Scientist: The target is a bacterial HTH arsR-type domain-containing protein: MGAQLVKDKDSILQRYARVLKVLGNPLRLKIVTALMEKRCRVGKLTDCVNEKLPIISQQIAILRKEGLIEGDRDKNSIKYRIKDRFTKNLIQFVLKELNKENDY

The starting minibinder is: SDKEALALFIKALQKFGKLLEAIASGTTKTTTAITKMTKLKDEFKNDAKEAKKGKGGKIFAKMFEALAKLAEEIIELLKKEDK

Predicted starting complex, target first:
């Protein structure tokens, strides 16, 4: 009953757990939220999250390594976007509620 | 304050992730997993209520409600396994 059925859902739960743990960091959450609301280059992220470029770059590297975001070249810079469907859905759900409150 | 509510939300994400990891590892019986997830869901509902008491807390209240809804979906998933 339990062990075999849980194994298939264990992959899904393991992915959810990893995403929640990665997003459970104030700066990483701010970065992912900024990327969801607007497609941003790294330079624009410093303005969006009010943080120094080296610190943002470290967090971007973590987000890429964990598979939450991916980078695409756009002219002379790299644009980052959310890769992971679960992360998109969670952040979209949160942002949808925030937008109802803020009008932005 | 918004800083305190954000810190509480970050801790909620961490706690949720740790519980899911434990369940996914297969070391937690399904009935125990449902009990722990239900307790966490209720904690998020309470966090939402507490967030509403602060001015500007509607946003964080909705964020905690979102976590509670996600926890409920996972509870339903676990219950289908335990049939």
């Amino acid at each position: 009953m339990g062990a075999q059925l849980v194994k298939d859902k264990d992959s899904i739960l393991q992915r959810y757990a990893r995403v929640l743990k990665v997003l459970g960091n104030p700066l990483r959450l701010k970065i992912v939220t900024a990327l969801m609301e607007k497609r941003c280059r790294v330079g624009k992220l410093t303005d969006c999250v009010n943080e120094k470029l080296p610190i943002i770059s470290q967090q971007i590297a973590i987000l890429r390594k964990e598979g939450l975001i991916e980078g695409d070249r756009d002219k002379n810079s790299i644009k980052y976007r959310i890769k992971d469907r679960f992360t998109k859905n969670l952040i979209q759900f949160v942002l949808k509620e925030l937008n109802k409150e803020n009008d932005y | 304050s918004d800083k305190e509510a954000l810190a509480l939300f970050i801790k909620a994400l961490q706690k949720f992730g740790k519980l899911l990891e434990a369940i996914a590892s297969g070391t937690t019986k399904t009935t125990t997993a449902i009990t722990k997830m239900t307790k966490l869901k209720d904690e998020f509902k309470n966090d939402a209520k507490e967030a509403k008491k602060g001015k500007g807390g509607k946003i964080f209240a909705k964020m905690f409600e979102a976590l509670a809804k996600l926890a409920e979906e996972i509870i339903e998933l676990l219950k289908k396994e335990d049939k």

Colleague: Every structure here, and every gain, loss or tie, is a computational estimate rather than a measurement.

Scientist: Would the E81→A candidate bind more weakly than the starting design, or more strongly?

Colleague: Probably neither; the predictions are roughly equal. On binder helix 3, glutamate touches target L5 and K9 and hydrogen-bonds to the V6 backbone. Alanine keeps only K9, suggesting the other contacts are dispensable. The starting design remains the parent sequence.

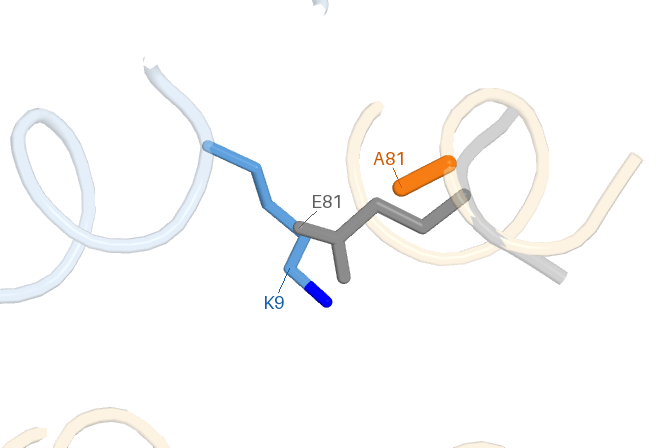
E81→A near target K9, with the old side chain gray, the new one orange and target residues blue. Dashes in these pictures mark polar contacts in a single prediction; the text counts only contacts that most of the models share.

Scientist: Any binding benefit from I10→T?

Colleague: Yes, a predicted benefit, and this becomes the parent sequence. On helix 1, both side chains meet target G24, N25, P26 and L29. Binder L6 now reaches target P26 and K30, and binder Q14 bonds to the target's K21 backbone, though binder K62 loses its salt bridge to target E97. The smaller threonine may let the helix settle better.

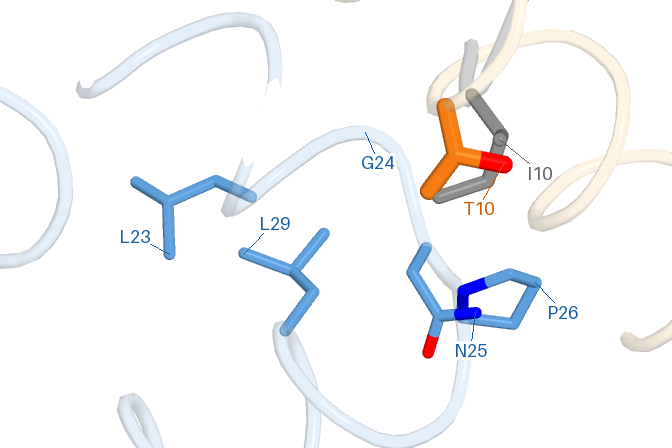
I10→T beside target G24, N25, P26 and L29.

Scientist: True or false: T10→K + Q14→M strengthens binding.

Colleague: False; predicted binding is far weaker, with no reliable placement of the binder. A long, charged lysine may fit poorly around target G24 and P26, and methionine's side chain cannot keep the hydrogen bond to target K21. Either edit could be responsible.

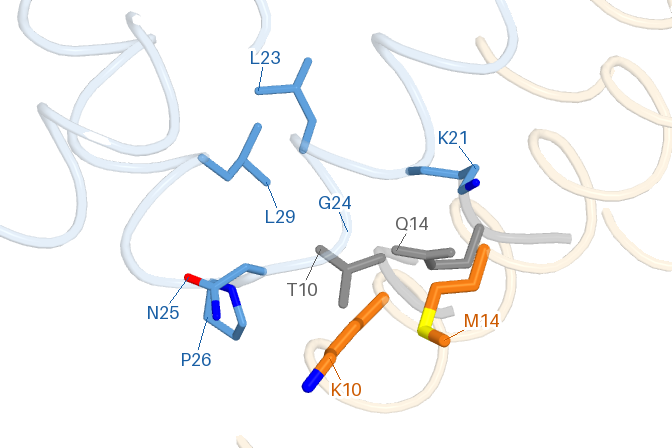
T10→K + Q14→M with target K21, G24, P26 and L29.

Scientist: Does L6→I + L20→E strengthen the binder's hold?

Colleague: No, the modelled hold is far weaker, and the bound arrangement becomes uncertain. Binder L6 rests against target P26 and K30 in the parent sequence, and binder L20 against target Y16 and A17. Burying a charge in the latter patch could be costly, but the two effects aren't separated.

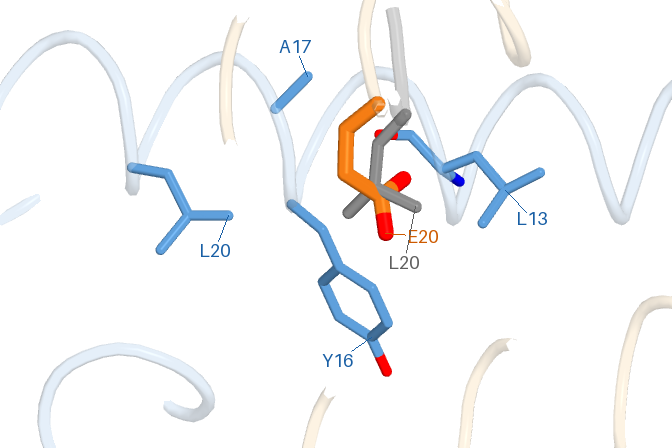
L20→E with target L13, Y16, A17 and L20.

Scientist: Would L6→A + E81→A leave the binder binding any differently?

Colleague: Yes, it is expected to bind more weakly. Binder A6 keeps target P26 but loses K30, while binder positions 77 and 81 both lose target K9. Since E81→A alone is neutral in the starting design, shortening L6 is the likelier cause.

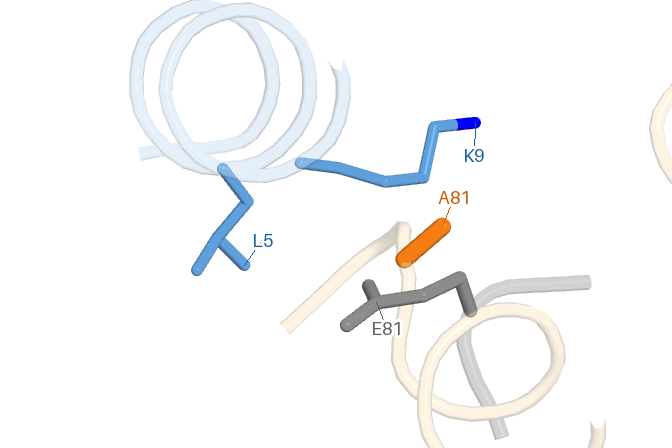
E81→A near target L5 and K9.

Scientist: I need a binder at least as good as the parent sequence. Does M63→A clear that bar?

Colleague: Yes, it is predicted to match it, though a tie isn't carried forward. Methionine on helix 3 lies against target V94, whereas alanine makes no lasting contact. That hydrophobic contact appears expendable.

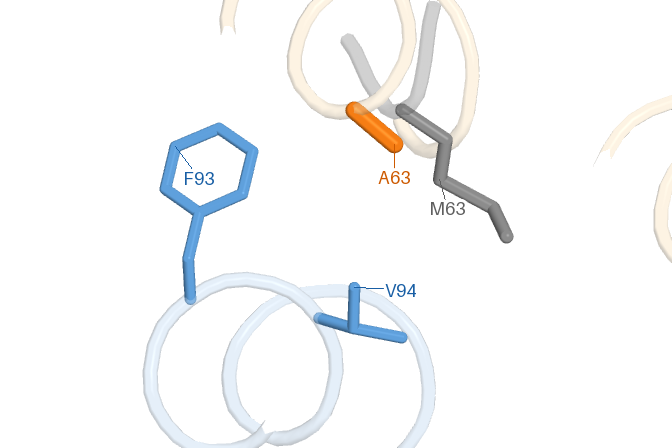
M63→A opposite target F93 and V94.

Scientist: Would the G17→S candidate bind more weakly or more strongly?

Colleague: Neither, according to the prediction. Glycine on helix 1 only grazes target A17, L20 and K21; serine sits against them and hydrogen-bonds to the A17 backbone. However, binder E21 loses its salt bridge to target K21, perhaps cancelling the gain.

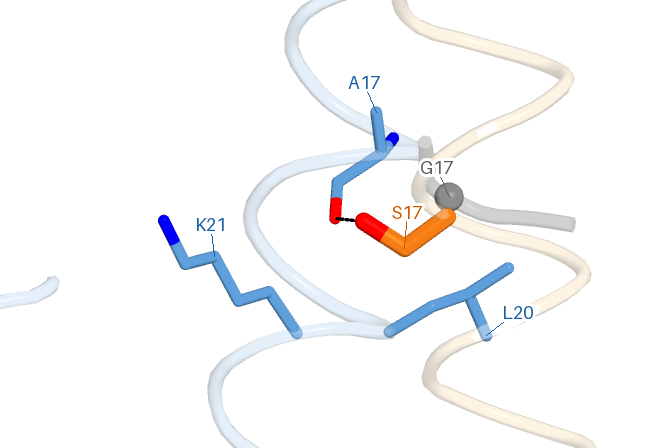
G17→S beside target A17, L20 and K21.

Scientist: Any benefit from L13→F?

Colleague: None; it is a predicted liability. Leucine on helix 1 meets target L23 and G24. Phenylalanine keeps L23 and reaches target L20, L29 and L90, but leaves G24, and binder Q14 loses its bond to target K21. The rigid ring may shift the helix unfavorably despite touching more.

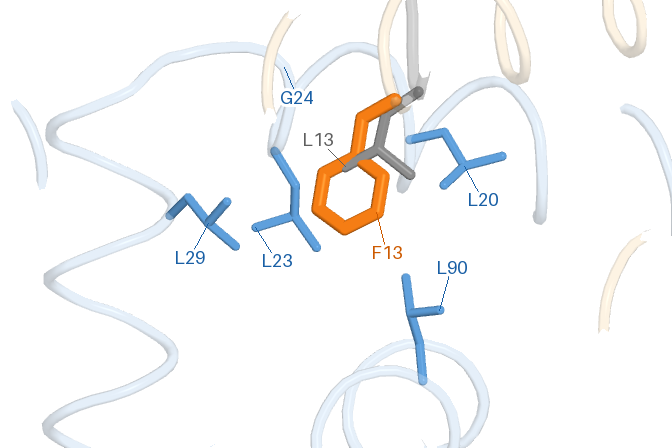
L13→F among target L20, L23, G24, L29 and L90.

Scientist: True or false: A24→N strengthens binding.

Colleague: False; computed binding falls sharply. Alanine on helix 1 nestles against target D10, L13 and Q14. Asparagine bonds to the target's L13 backbone but loses D10, and binder Q14's bond to target K21 disappears. The site may be too tight for a larger, polar group.

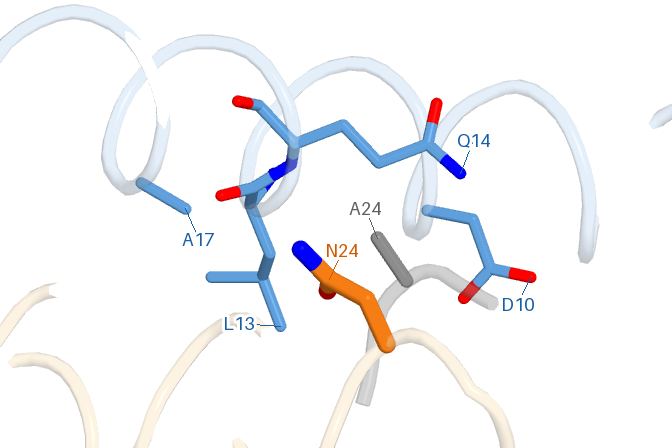
A24→N with target D10, L13, Q14 and A17.

Scientist: Does L13→I tighten the binder's grip?

Colleague: No, the predicted grip weakens. Isoleucine keeps target L23 and trades G24 for L20 and L29, while binder Q14 again loses its hydrogen bond. Leucine and isoleucine are alike in size and hydrophobicity, so shape probably matters, here the branching next to the backbone.

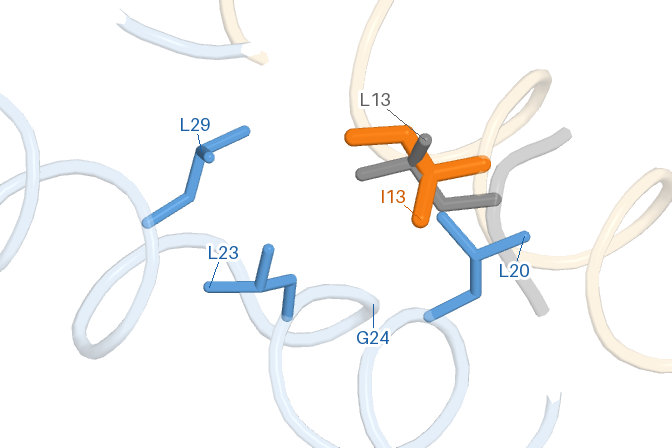
L13→I among target L20, L23, G24 and L29.

Scientist: Would I59→Y + L77→K make any difference?

Colleague: Essentially none is predicted. On helix 3, tyrosine keeps isoleucine's contact with target L98 and adds E101. Lysine gives up leucine's contact with target K9 and only brushes Y16, and binder E81 loses K9 too. The edits could each be neutral or could offset one another.

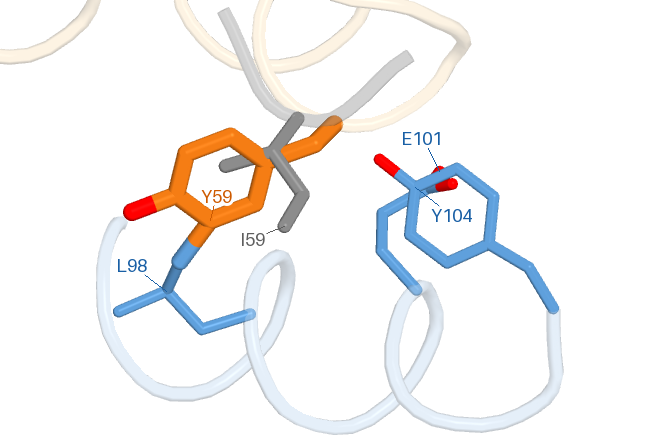
I59→Y near target L98, E101 and Y104.

Scientist: Is the K58→L candidate at least as good as the parent sequence?

Colleague: Yes, their computed binding is level. Both side chains on helix 3 lean on target E101, so lysine's positive charge seems to add little, even beside a glutamate.

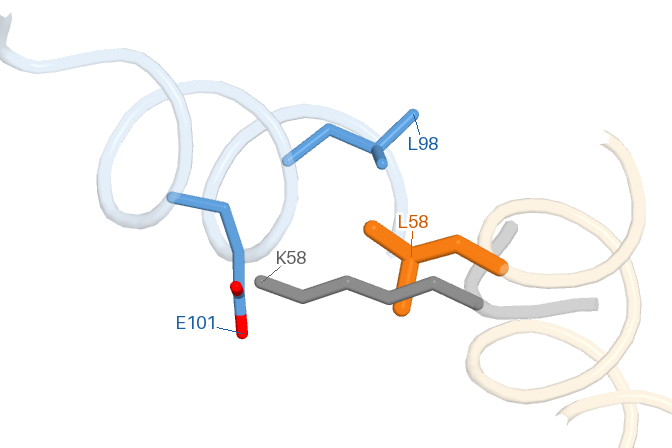
K58→L near target L98 and E101.

Scientist: Would E72→D make binding weaker or stronger?

Colleague: It is expected to stay about equal. Neither acidic side chain at this helix 3 position engages the target steadily, so shortening it has little to disturb.

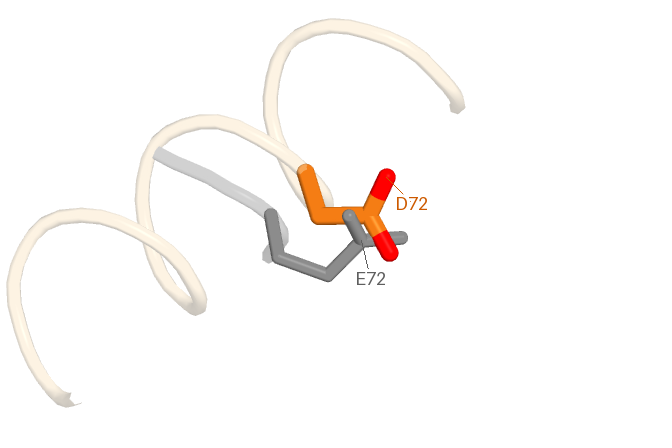
E72→D, with no target residue close enough to draw.

Scientist: Is anything gained from L13→E + E81→Y?

Colleague: No, it is a large predicted loss, and no dependable bound structure emerges. Glutamate puts a charge where leucine meets target L23 and G24, plausibly a poor match for that nonpolar surface. Tyrosine replaces a residue touching target K9 and could also contribute.

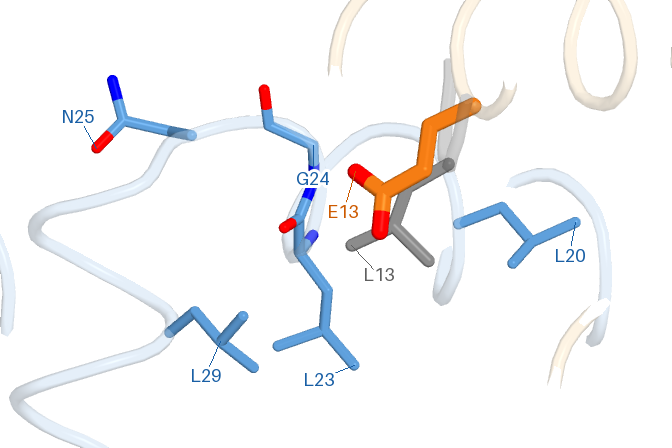
L13→E with target L20, L23, G24 and L29.

Scientist: True or false: I59→P strengthens binding.

Colleague: True, predicted binding improves, and the edit joins I10→T in the parent sequence. Isoleucine touches target L98, whereas proline spans E97, L98 and E101. Binder E21 also settles against target K21. Proline often disrupts helices, but this early in helix 3 its rigid ring may favor a useful backbone shape.

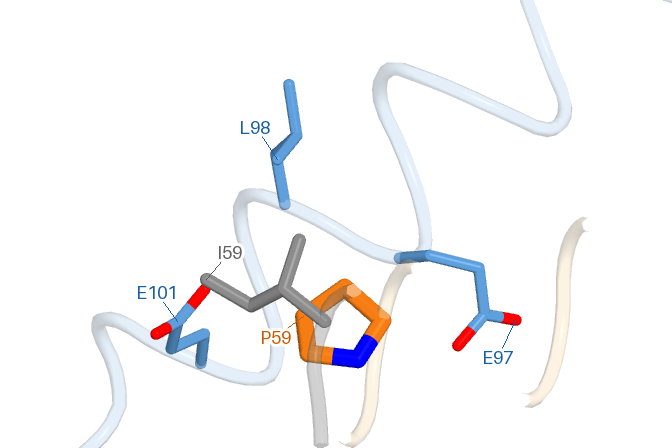
I59→P beside target E97, L98 and E101.

Scientist: Does A66→F strengthen the hold?

Colleague: No, modelled binding stays roughly where it is. Alanine on helix 3 already meets target F93, and phenylalanine extends to L90 as well. This hydrophobic surface seems to accept a ring without rewarding it.

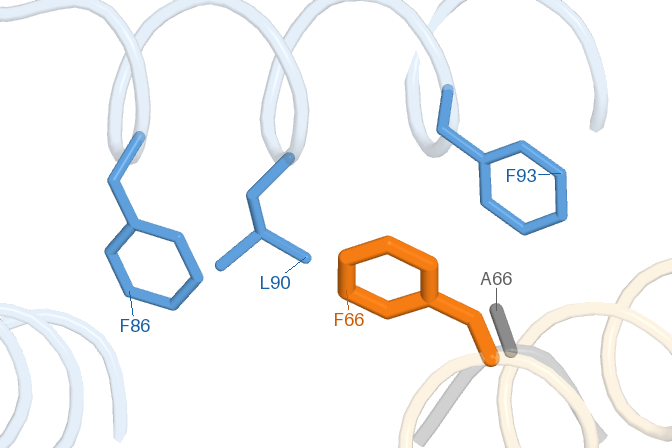
A66→F opposite target F86, L90 and F93.

Scientist: Would the L13→M + Q14→H candidate bind any differently?

Colleague: Yes, more strongly in the prediction, so both edits enter the parent sequence. Binder L13 by now touches target L20, L23 and G24; methionine keeps both leucines. Histidine stays against target K21 and G24 without glutamine's hydrogen bond, and binder K18 gains contact with target K21. Flexible methionine may fit where phenylalanine and isoleucine struggle, but neither edit can be credited alone. The hydrogen bond is apparently not essential.

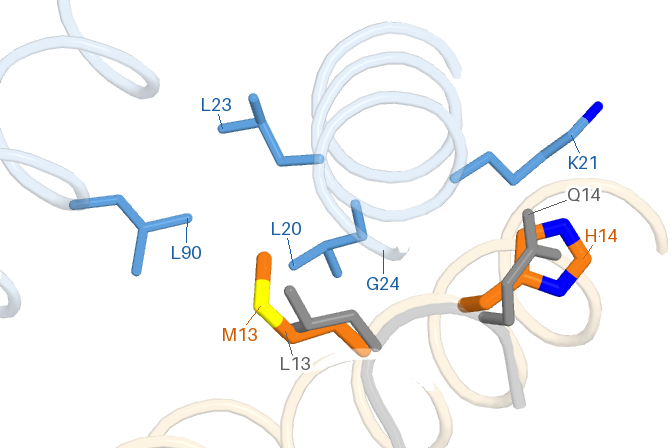
L13→M + Q14→H with target L20, K21, L23 and G24.

Scientist: On this parent sequence, does A66→F at least hold its own?

Colleague: Yes, it is a predicted match, so alanine stays. The ring again adds target L90 to the F93 contact, while binder M63 loses target E97. Extra bulk still brings no evident advantage.

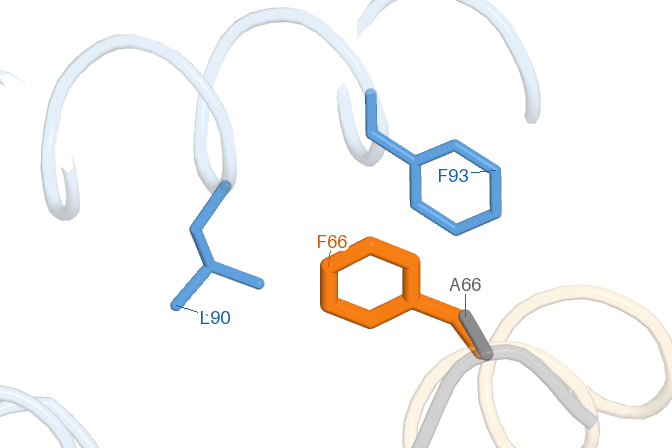
A66→F beside target L90 and F93.

Scientist: Which design is best overall?

Colleague: The one carrying I10→T + L13→M + Q14→H + I59→P, with a confidently modelled interface and far better predicted binding than the start: SDKEALALFTKAMHKFGKLLEAIASGTTKTTTAITKMTKLKDEFKNDAKEAKKGKGGKPFAKMFEALAKLAEEIIELLKKEDK

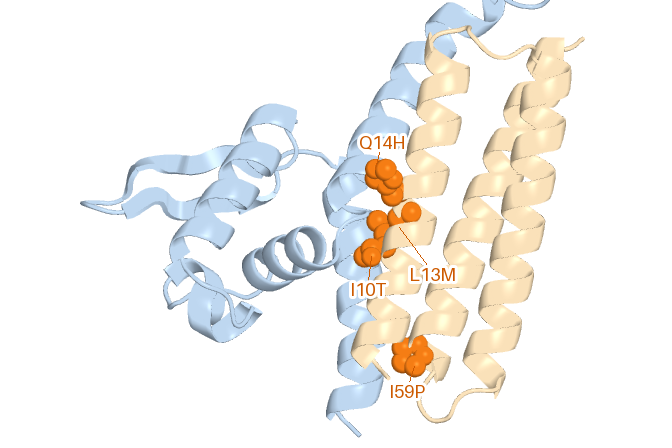
The final complex, with the target pale blue, the binder pale orange and side chains that differ from the start as orange spheres.

Scientist: What does this target want from a binder?

Colleague: The predictions favor a close fit along binder helix 1: leucine at 6 against target P26 and K30, compact threonine at 10 around target G24 to P26, and methionine at 13 paired with histidine at 14 over target L20, K21, L23 and G24. They also favor keeping hydrophobic leucine at 20 against target Y16 and A17, and small alanine at 24 against target L13 and Q14.

On helix 3, they favor proline at 59 near target E97. Binder M63, A66 and L70 cover the hydrophobic surface around target F86, F93 and V94, although positions 63 and 66 tolerate changes in size.

They disfavor phenylalanine or isoleucine at binder position 13 and asparagine at 24. Charges at 10, 13 and 20 also look risky, though that evidence comes only from paired edits.